Researcher: The target is the iron-sulfur cluster assembly protein CyaY.

Target sequence: MSDPPPSSAAPAAGPSEARPLSDSEFHARANAILAAIEAALDRWLQADEIDIDGQRTGGLLELVFPGGGKVVVNTQPPLHELWLAARTGGYHFRLVDGRWVDSRSGGEFFAMLSREISAQAGRPLAIEPPA

Starting nanobody, numbered sequentially: QLQLVETGGGLVKPGGSLRLSCVVSGFTVSDNDMAWVRQAPGKELEWVSSIDGDDGKTYYEDSVKGRFTISTDNAKNTLYLQMSSLKPEDTAVYYCARTAGIRLGGMIFYTHWGQGTQVTVSS

Computed backbone of the complex, before any changes:
Amino acid sequence: MSDPPPSSAAPAAGPSEARPLSDSEFHARANAILAAIEAALDRWLQADEIDIDGQRTGGLLELVFPGGGKVVVNTQPPLHELWLAARTGGYHFRLVDGRWVDSRSGGEFFAMLSREISAQAGRPLAIEPPA
Amino acid sequence: QLQLVETGGGLVKPGGSLRLSCVVSGFTVSDNDMAWVRQAPGKELEWVSSIDGDDGKTYYEDSVKGRFTISTDNAKNTLYLQMSSLKPEDTAVYYCARTAGIRLGGMIFYTHWGQGTQVTVSS
Repeated sequence: MSDPPPSSAAPAAGPSEARPLSDSEFHARANAILAAIEAALDRWLQADEIDIDGQRTGGLLELVFPGGGKVVVNTQPPLHELWLAARTGGYHFRLVDGRWVDSRSGGEFFAMLSREISAQAGRPLAIEPPA
Repeated sequence: QLQLVETGGGLVKPGGSLRLSCVVSGFTVSDNDMAWVRQAPGKELEWVSSIDGDDGKTYYEDSVKGRFTISTDNAKNTLYLQMSSLKPEDTAVYYCARTAGIRLGGMIFYTHWGQGTQVTVSS
């Protein structure tokens, strides 16, 4: 039969405790994400797949699609969040165990971004997390 | 290159006043949409006030209307928030931010943020 409850020797604070992101760590991670998106737009343009205009201003990256549709990615340093907006709505992501997760849906940032980009482009396009 | 630096926060009694300043370098305040945004302990970010770069028109969240005044000083490239009739509920970190002028998905976007300045209204 099953044993009693798990041992009390499990780590209580160390490796299971999420440490707060510093502001510099947040900016480094967020900037890497924006750069990865910009790199994907460049690859698609150079491959003659689609011309999505990415306009970067500070922590904001606006994607403008053929036909005028838009997707916006915006860093929110005071909250250490990434925000994603499309006609379908706005989404707020926090870093949880190495993944950027929307607080309401539980959706992962790159999956949701790729879905919104694909919908606007009318074809499957994907952006993978940076290494 | 681009910097927004807030000052003027501090401890103040209810009913008191403070003026927050945001000194900007790297772009012209009066040519841009600017905002004050605050975060109370344990709360989400709350937009407080905005001023449009084009026409200088000002906007306020309902709970601060009539008590707070947003303004700019073009010679000093500085954004201000004059706060009066302060309440304990105004206790927050106040951020100066540049607004993107884009609205999508029911969201307002900010391109640049200051470091924030603490305002504490102690009853």

Modeller: All structures and binding effects here are computed, not measured.

Researcher: The first design makes R98→Q, M107→V, F109→L and Y110→R in the binder's CDR3 loop. On the target, R98 grazes T57, M107 rests on W83, A85 and G90, F109 covers L60, V72, N74 and A85, and Y110's backbone hydrogen-bonds to N74. What happens?

Modeller: A large predicted loss, with no reliable placement on the target. Smaller side chains may cover its strands poorly, but no single edit can be blamed.

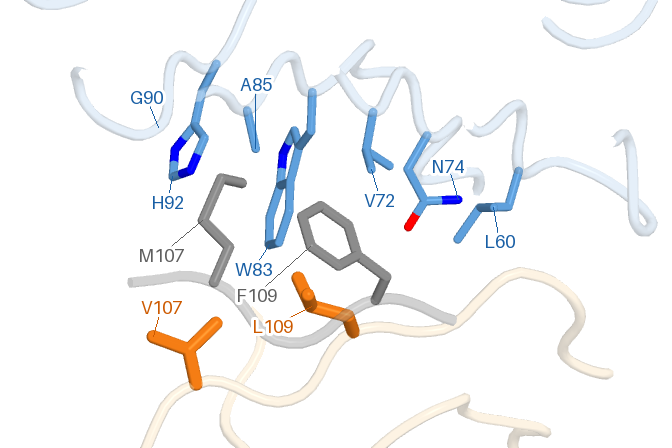
M107→V and F109→L, overlaid on the earlier pose near target V72, W83 and A85, with old side chains gray, new ones orange and target residues blue. The close-ups each come from a single predicted structure, whose polar contacts are dashed; a bond that most other predictions lack is treated as absent in the text.

Researcher: What about T111→Y? This threonine touches target T57 and L60 and bonds backbone to backbone with G59.

Modeller: It underperforms the starting design in silico. Its pose is uncertain; a ring may be too bulky beside that target loop.

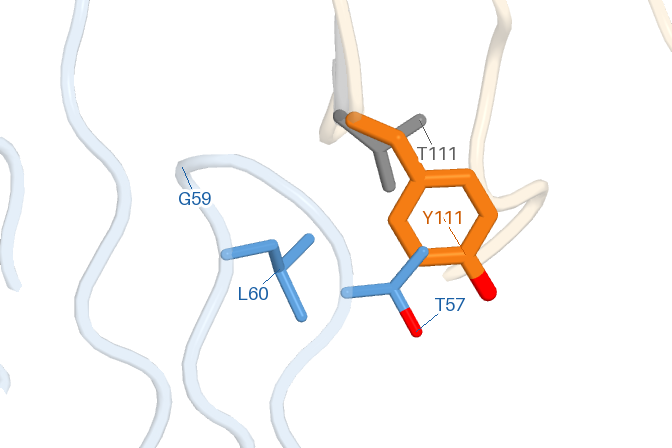
T111→Y beside target T57, G59 and L60.

Researcher: Next come I102→W, L104→D, F109→Y and T111→L together. Besides the contacts already described, I102 meets target L60 and E62, and L104 lies against target K70, V71, V72, A85 and A86.

Modeller: The predicted loss is large, and no dependable pose emerges. Burying aspartate's charge on a mostly nonpolar patch could be costly, though the other edits may contribute.

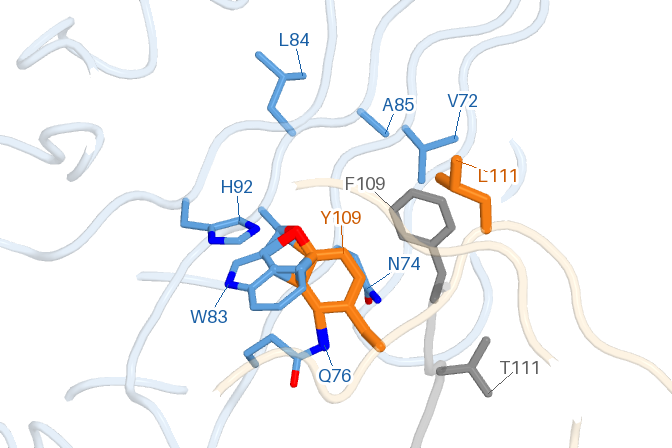
F109→Y and T111→L with target V72, N74, W83 and A85.

Researcher: And I102→L, L104→N, G105→I and F109→L? This alters three of those packing residues, plus a glycine whose backbone bonds to that of target G90.

Modeller: It also underperforms badly in silico, without a trustworthy pose. Lost nonpolar packing or crowding at the glycine are plausible causes, inseparable here.

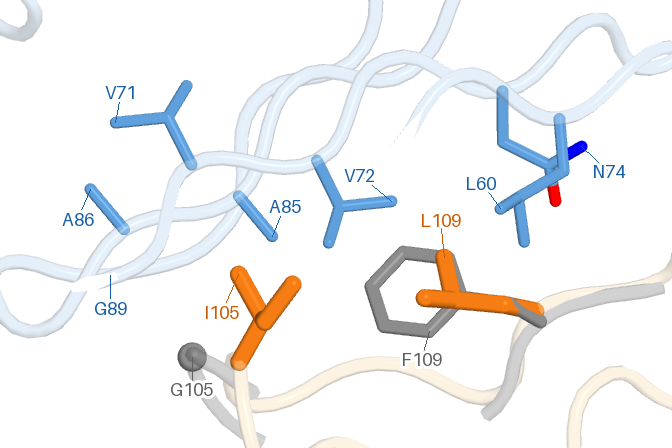
F109→L and G105→I, overlaid on the earlier pose near target L60, V72, A85 and G89.

Researcher: What does L104→I do alone, on the target patch around V72 and A85?

Modeller: The prediction is about level, so leucine stays. Isoleucine keeps only target V72 and A85, and binder G105 loses its backbone bond. Those lost contacts appear dispensable, at least with a nonpolar replacement.

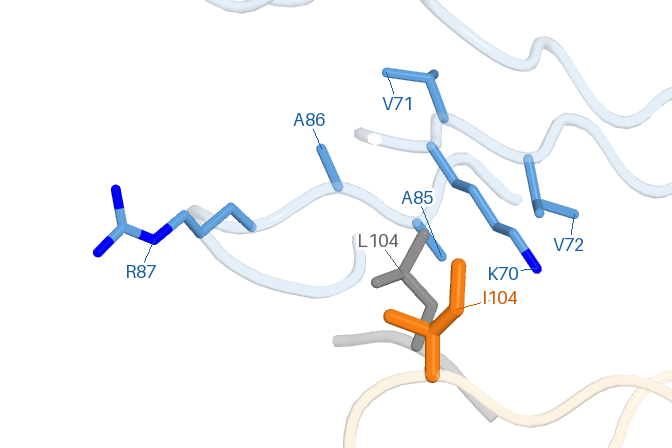
L104→I near target K70, V72 and A85.

Researcher: And F109→V, replacing the ring over target L60, V72, N74 and A85?

Modeller: That edit alone brings a large predicted loss. The binder has no convincing placement, probably because valine is too short to span the surface that phenylalanine covers.

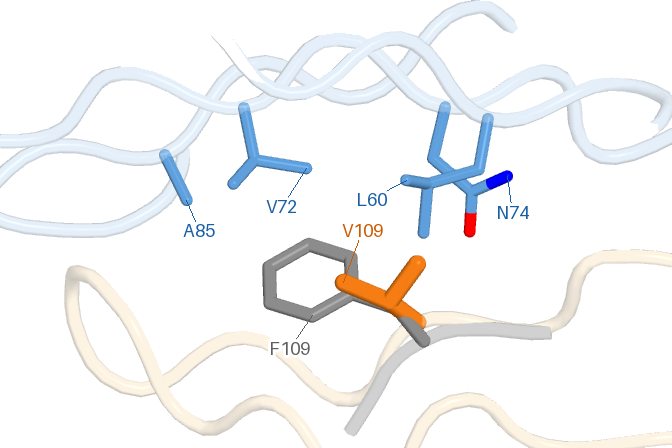
F109→V, overlaid on the earlier pose by target L60, V72, N74 and A85.

Researcher: How about I102→Y, where isoleucine leans on target L60 and E62?

Modeller: It outperforms the start in silico and becomes the working design. Tyrosine keeps L60 and hydrogen-bonds to E62, although binder L104 loses target V71. A ring tipped with a hydroxyl likely suits this spot, where nonpolar surface adjoins a carboxylate.

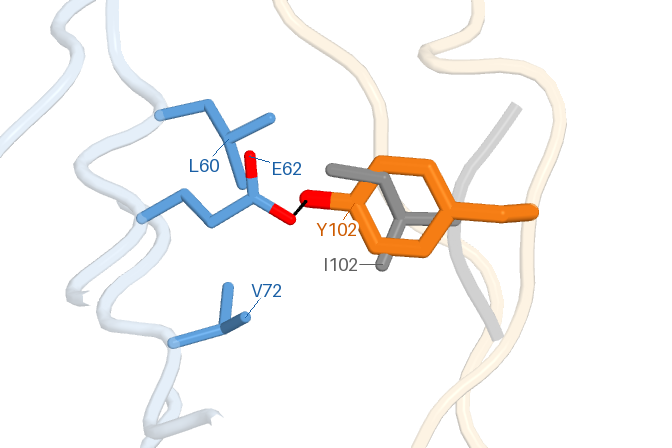
I102→Y with target L60, E62 and V72.

Researcher: On that background, what of T111→S, at the contact with target T57, G59 and L60?

Modeller: Little changes in silico, and the edit is not kept. Serine retains T57 and the G59 backbone bond but loses L60, while binder Y102 adds packing on target E62. Threonine's methyl group seems optional.

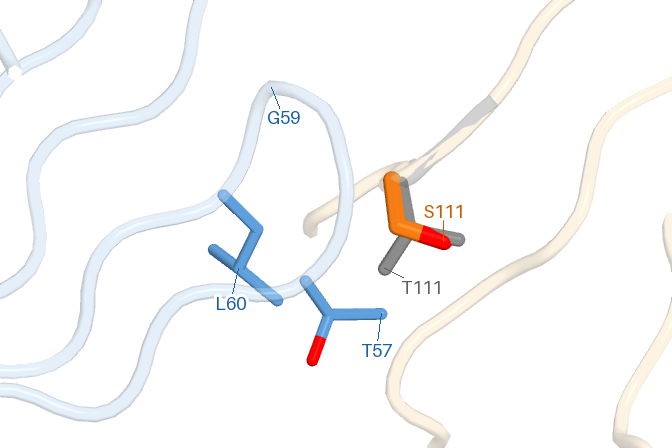
T111→S beside target T57, G59 and L60.

Researcher: What about M107→Q, where methionine lies across target W83, A85 and G90?

Modeller: A predicted loss. Glutamine keeps W83 and G90 and hydrogen-bonds to target H92, but leaves A85. The new bond apparently cannot repay the cost of putting a polar amide where nonpolar packing was.

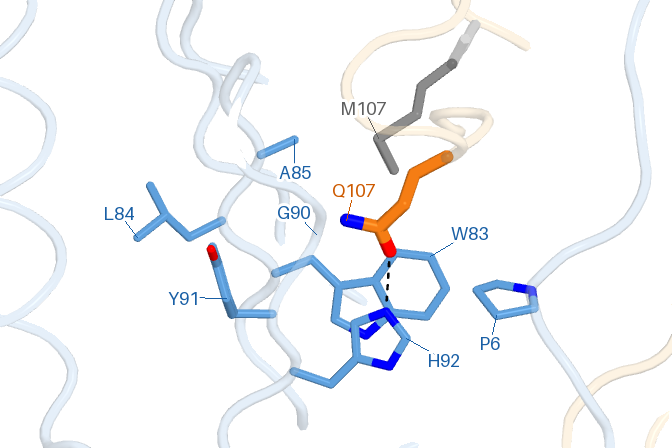
M107→Q among target W83, A85, G90 and H92.

Researcher: Now G53→A, K57→S, G105→A and T111→S together. The first two, in CDR2, have no persistent target contact; G105 bonds to target G90, and T111 meets target T57, G59 and L60.

Modeller: This outperforms the working design in silico, and all four edits carry forward. A105 rests on target G89 in place of the G90 bond, S111 keeps target T57 and G59, and binder L104 loses target A86. Serine alone was neutral, and the gain cannot be assigned to any one edit.

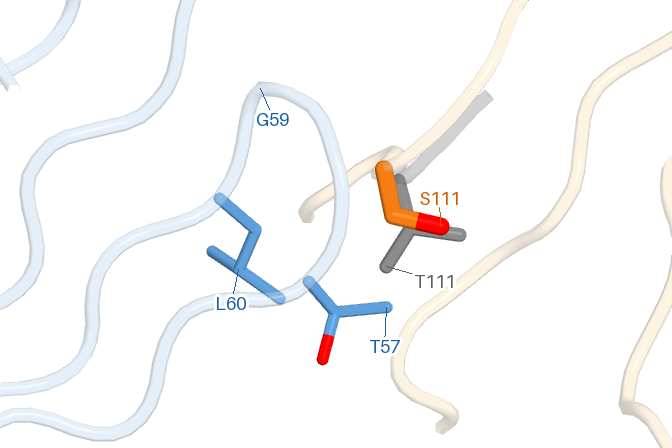
T111→S with target T57, G59 and L60.

Researcher: And T99→E, at a CDR3 position with no lasting target contact?

Modeller: It underperforms by a wide margin in silico. Glutamate hydrogen-bonds to target S2, and binder Y102 adds packing on target E62. These contacts do not explain the loss.

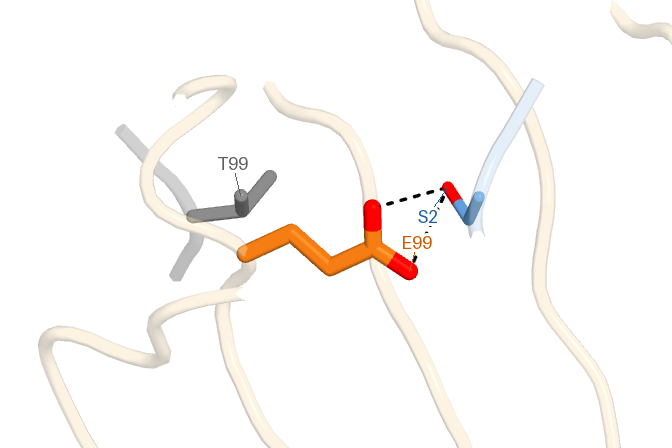
T99→E with target S2.

Researcher: What does M107→R do at the contact with target W83, A85 and G90?

Modeller: It gives a large predicted loss. Arginine bonds to target H92 but surrenders methionine's packing; binder L104 also loses target K70, and A105 loses target G89. The long, charged side chain probably unsettles this stretch of CDR3.

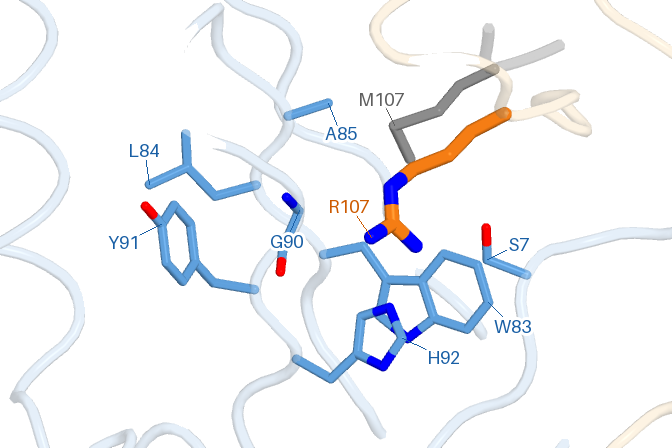
M107→R near target W83, A85 and H92.

Researcher: And M107→L, against those same target residues?

Modeller: Here too the predicted loss is large. Leucine only skims target A85 and G90. Being nonpolar seems insufficient: the site likely favors methionine's flexible, unbranched shape too, which would fit glutamine's milder loss.

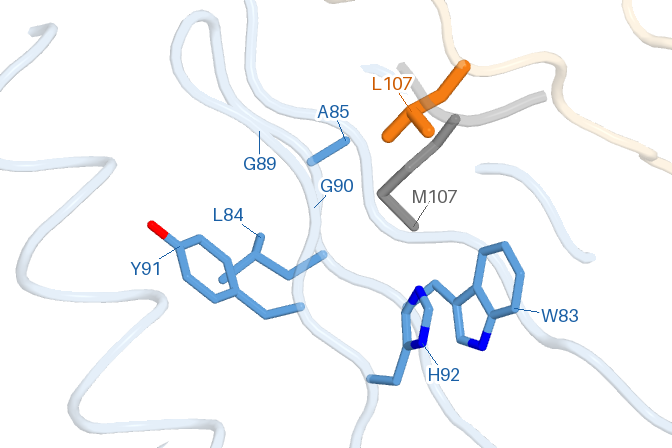
M107→L near target W83, A85 and G90.

Researcher: What about I108→Y? The isoleucine just brushes target N74, Q76 and W83.

Modeller: There is no appreciable predicted change. Tyrosine brushes the same residues, and binder Y102 adds packing on target E62. The ring seems to find little to grip, and isoleucine stays.

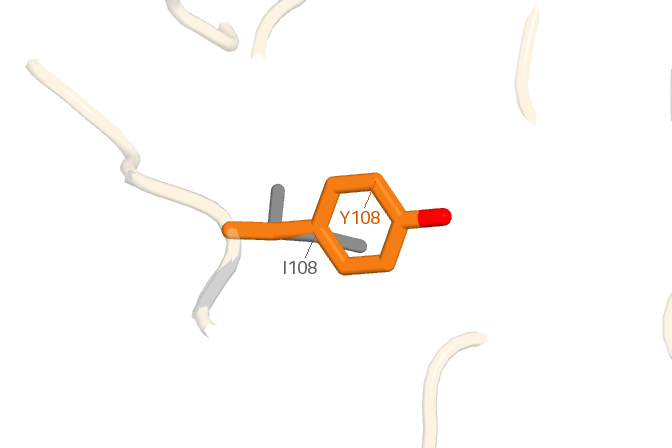
I108→Y, with no target residue close enough to draw.

Researcher: And I108→V, at that same light contact?

Modeller: It roughly matches the working design in silico and is not adopted. Valine grazes only target W83. Tolerance of both larger and smaller residues suggests a peripheral position.

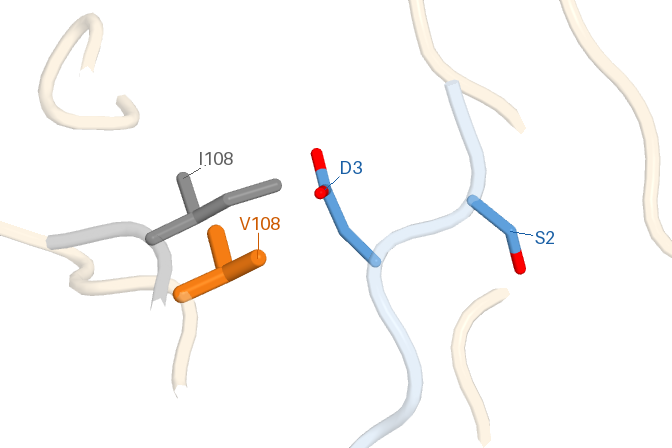
I108→V with target S2 and D3.

Researcher: How does L104→M fare? Leucine now touches target K70, V72 and A85.

Modeller: A predicted gain makes this the working design. Methionine keeps K70 and A85 and trades V72 for A86. Binder Y102, A105 and M107 add packing on target E62, A85 and Y91, respectively. Its flexibility may let the surrounding loop settle closer.

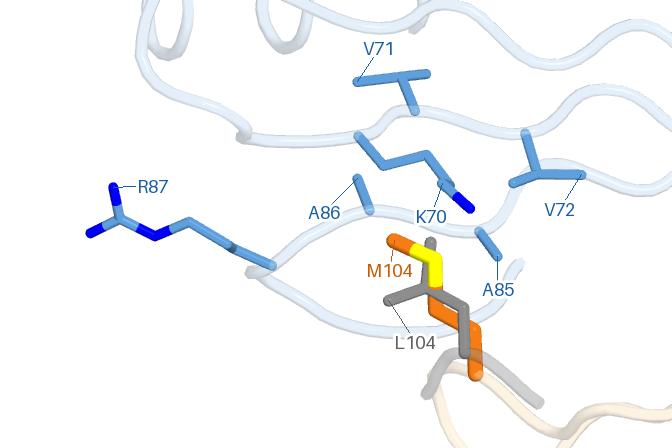
L104→M among target K70, V72, A85 and A86.

Researcher: And A100→N, where alanine lightly touches target L60?

Modeller: It underperforms in silico, so alanine stays. Asparagine still only grazes L60, and binder Y102 loses its hydrogen bond to target E62, which may account for the loss.

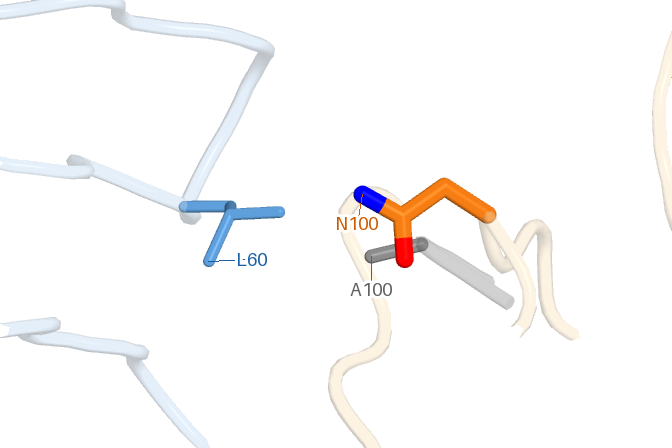
A100→N beside target L60.

Researcher: Which design is best overall?

Modeller: The one carrying G53→A, K57→S, I102→Y, L104→M, G105→A and T111→S. It far outperforms the start in silico, with a confidently predicted interface.

Final sequence: QLQLVETGGGLVKPGGSLRLSCVVSGFTVSDNDMAWVRQAPGKELEWVSSIDADDGSTYYEDSVKGRFTISTDNAKNTLYLQMSSLKPEDTAVYYCARTAGYRMAGMIFYSHWGQGTQVTVSS

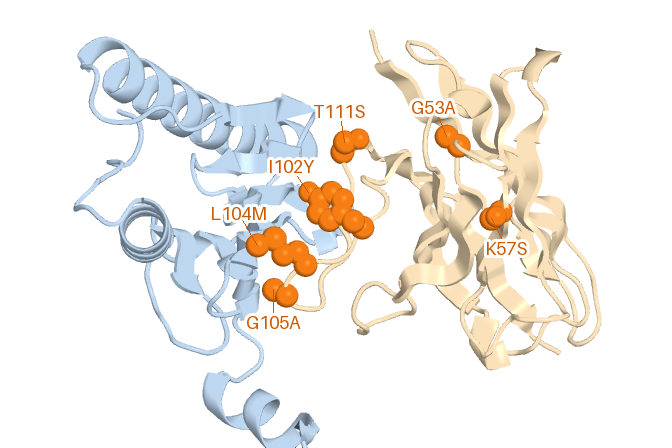
The final complex, with the target pale blue, the binder pale orange and side chains that differ from the start as orange spheres.

Researcher: What does this target want from a binder?

Modeller: The predictions favor a largely nonpolar CDR3 spread across the target's strands. Binder F109 supplies a broad ring over target L60, V72, N74 and A85. Flexible methionines suit position 107, against target W83, A85 and G90 through H92, and position 104, against target K70, A85 and A86. At 102, tyrosine offers target E62 a hydrogen bond.

A small residue suits binder position 111, whose backbone bonds to target G59, as Y110's does to target N74. Binder H112 meets target T57 and G58, and framework L45, Y95 and W113 cover the target's helical P77 to L79, though these four remain untested. Position 108 tolerates both replacements tried.

The predictions argue against valine at 109, a bulky ring at 111, branched, polar or charged replacements at 107, glutamate at 99 and asparagine at 100. They favor a new hydrogen bond at 102, where the packing largely survives, but not at 107, where packing is given up.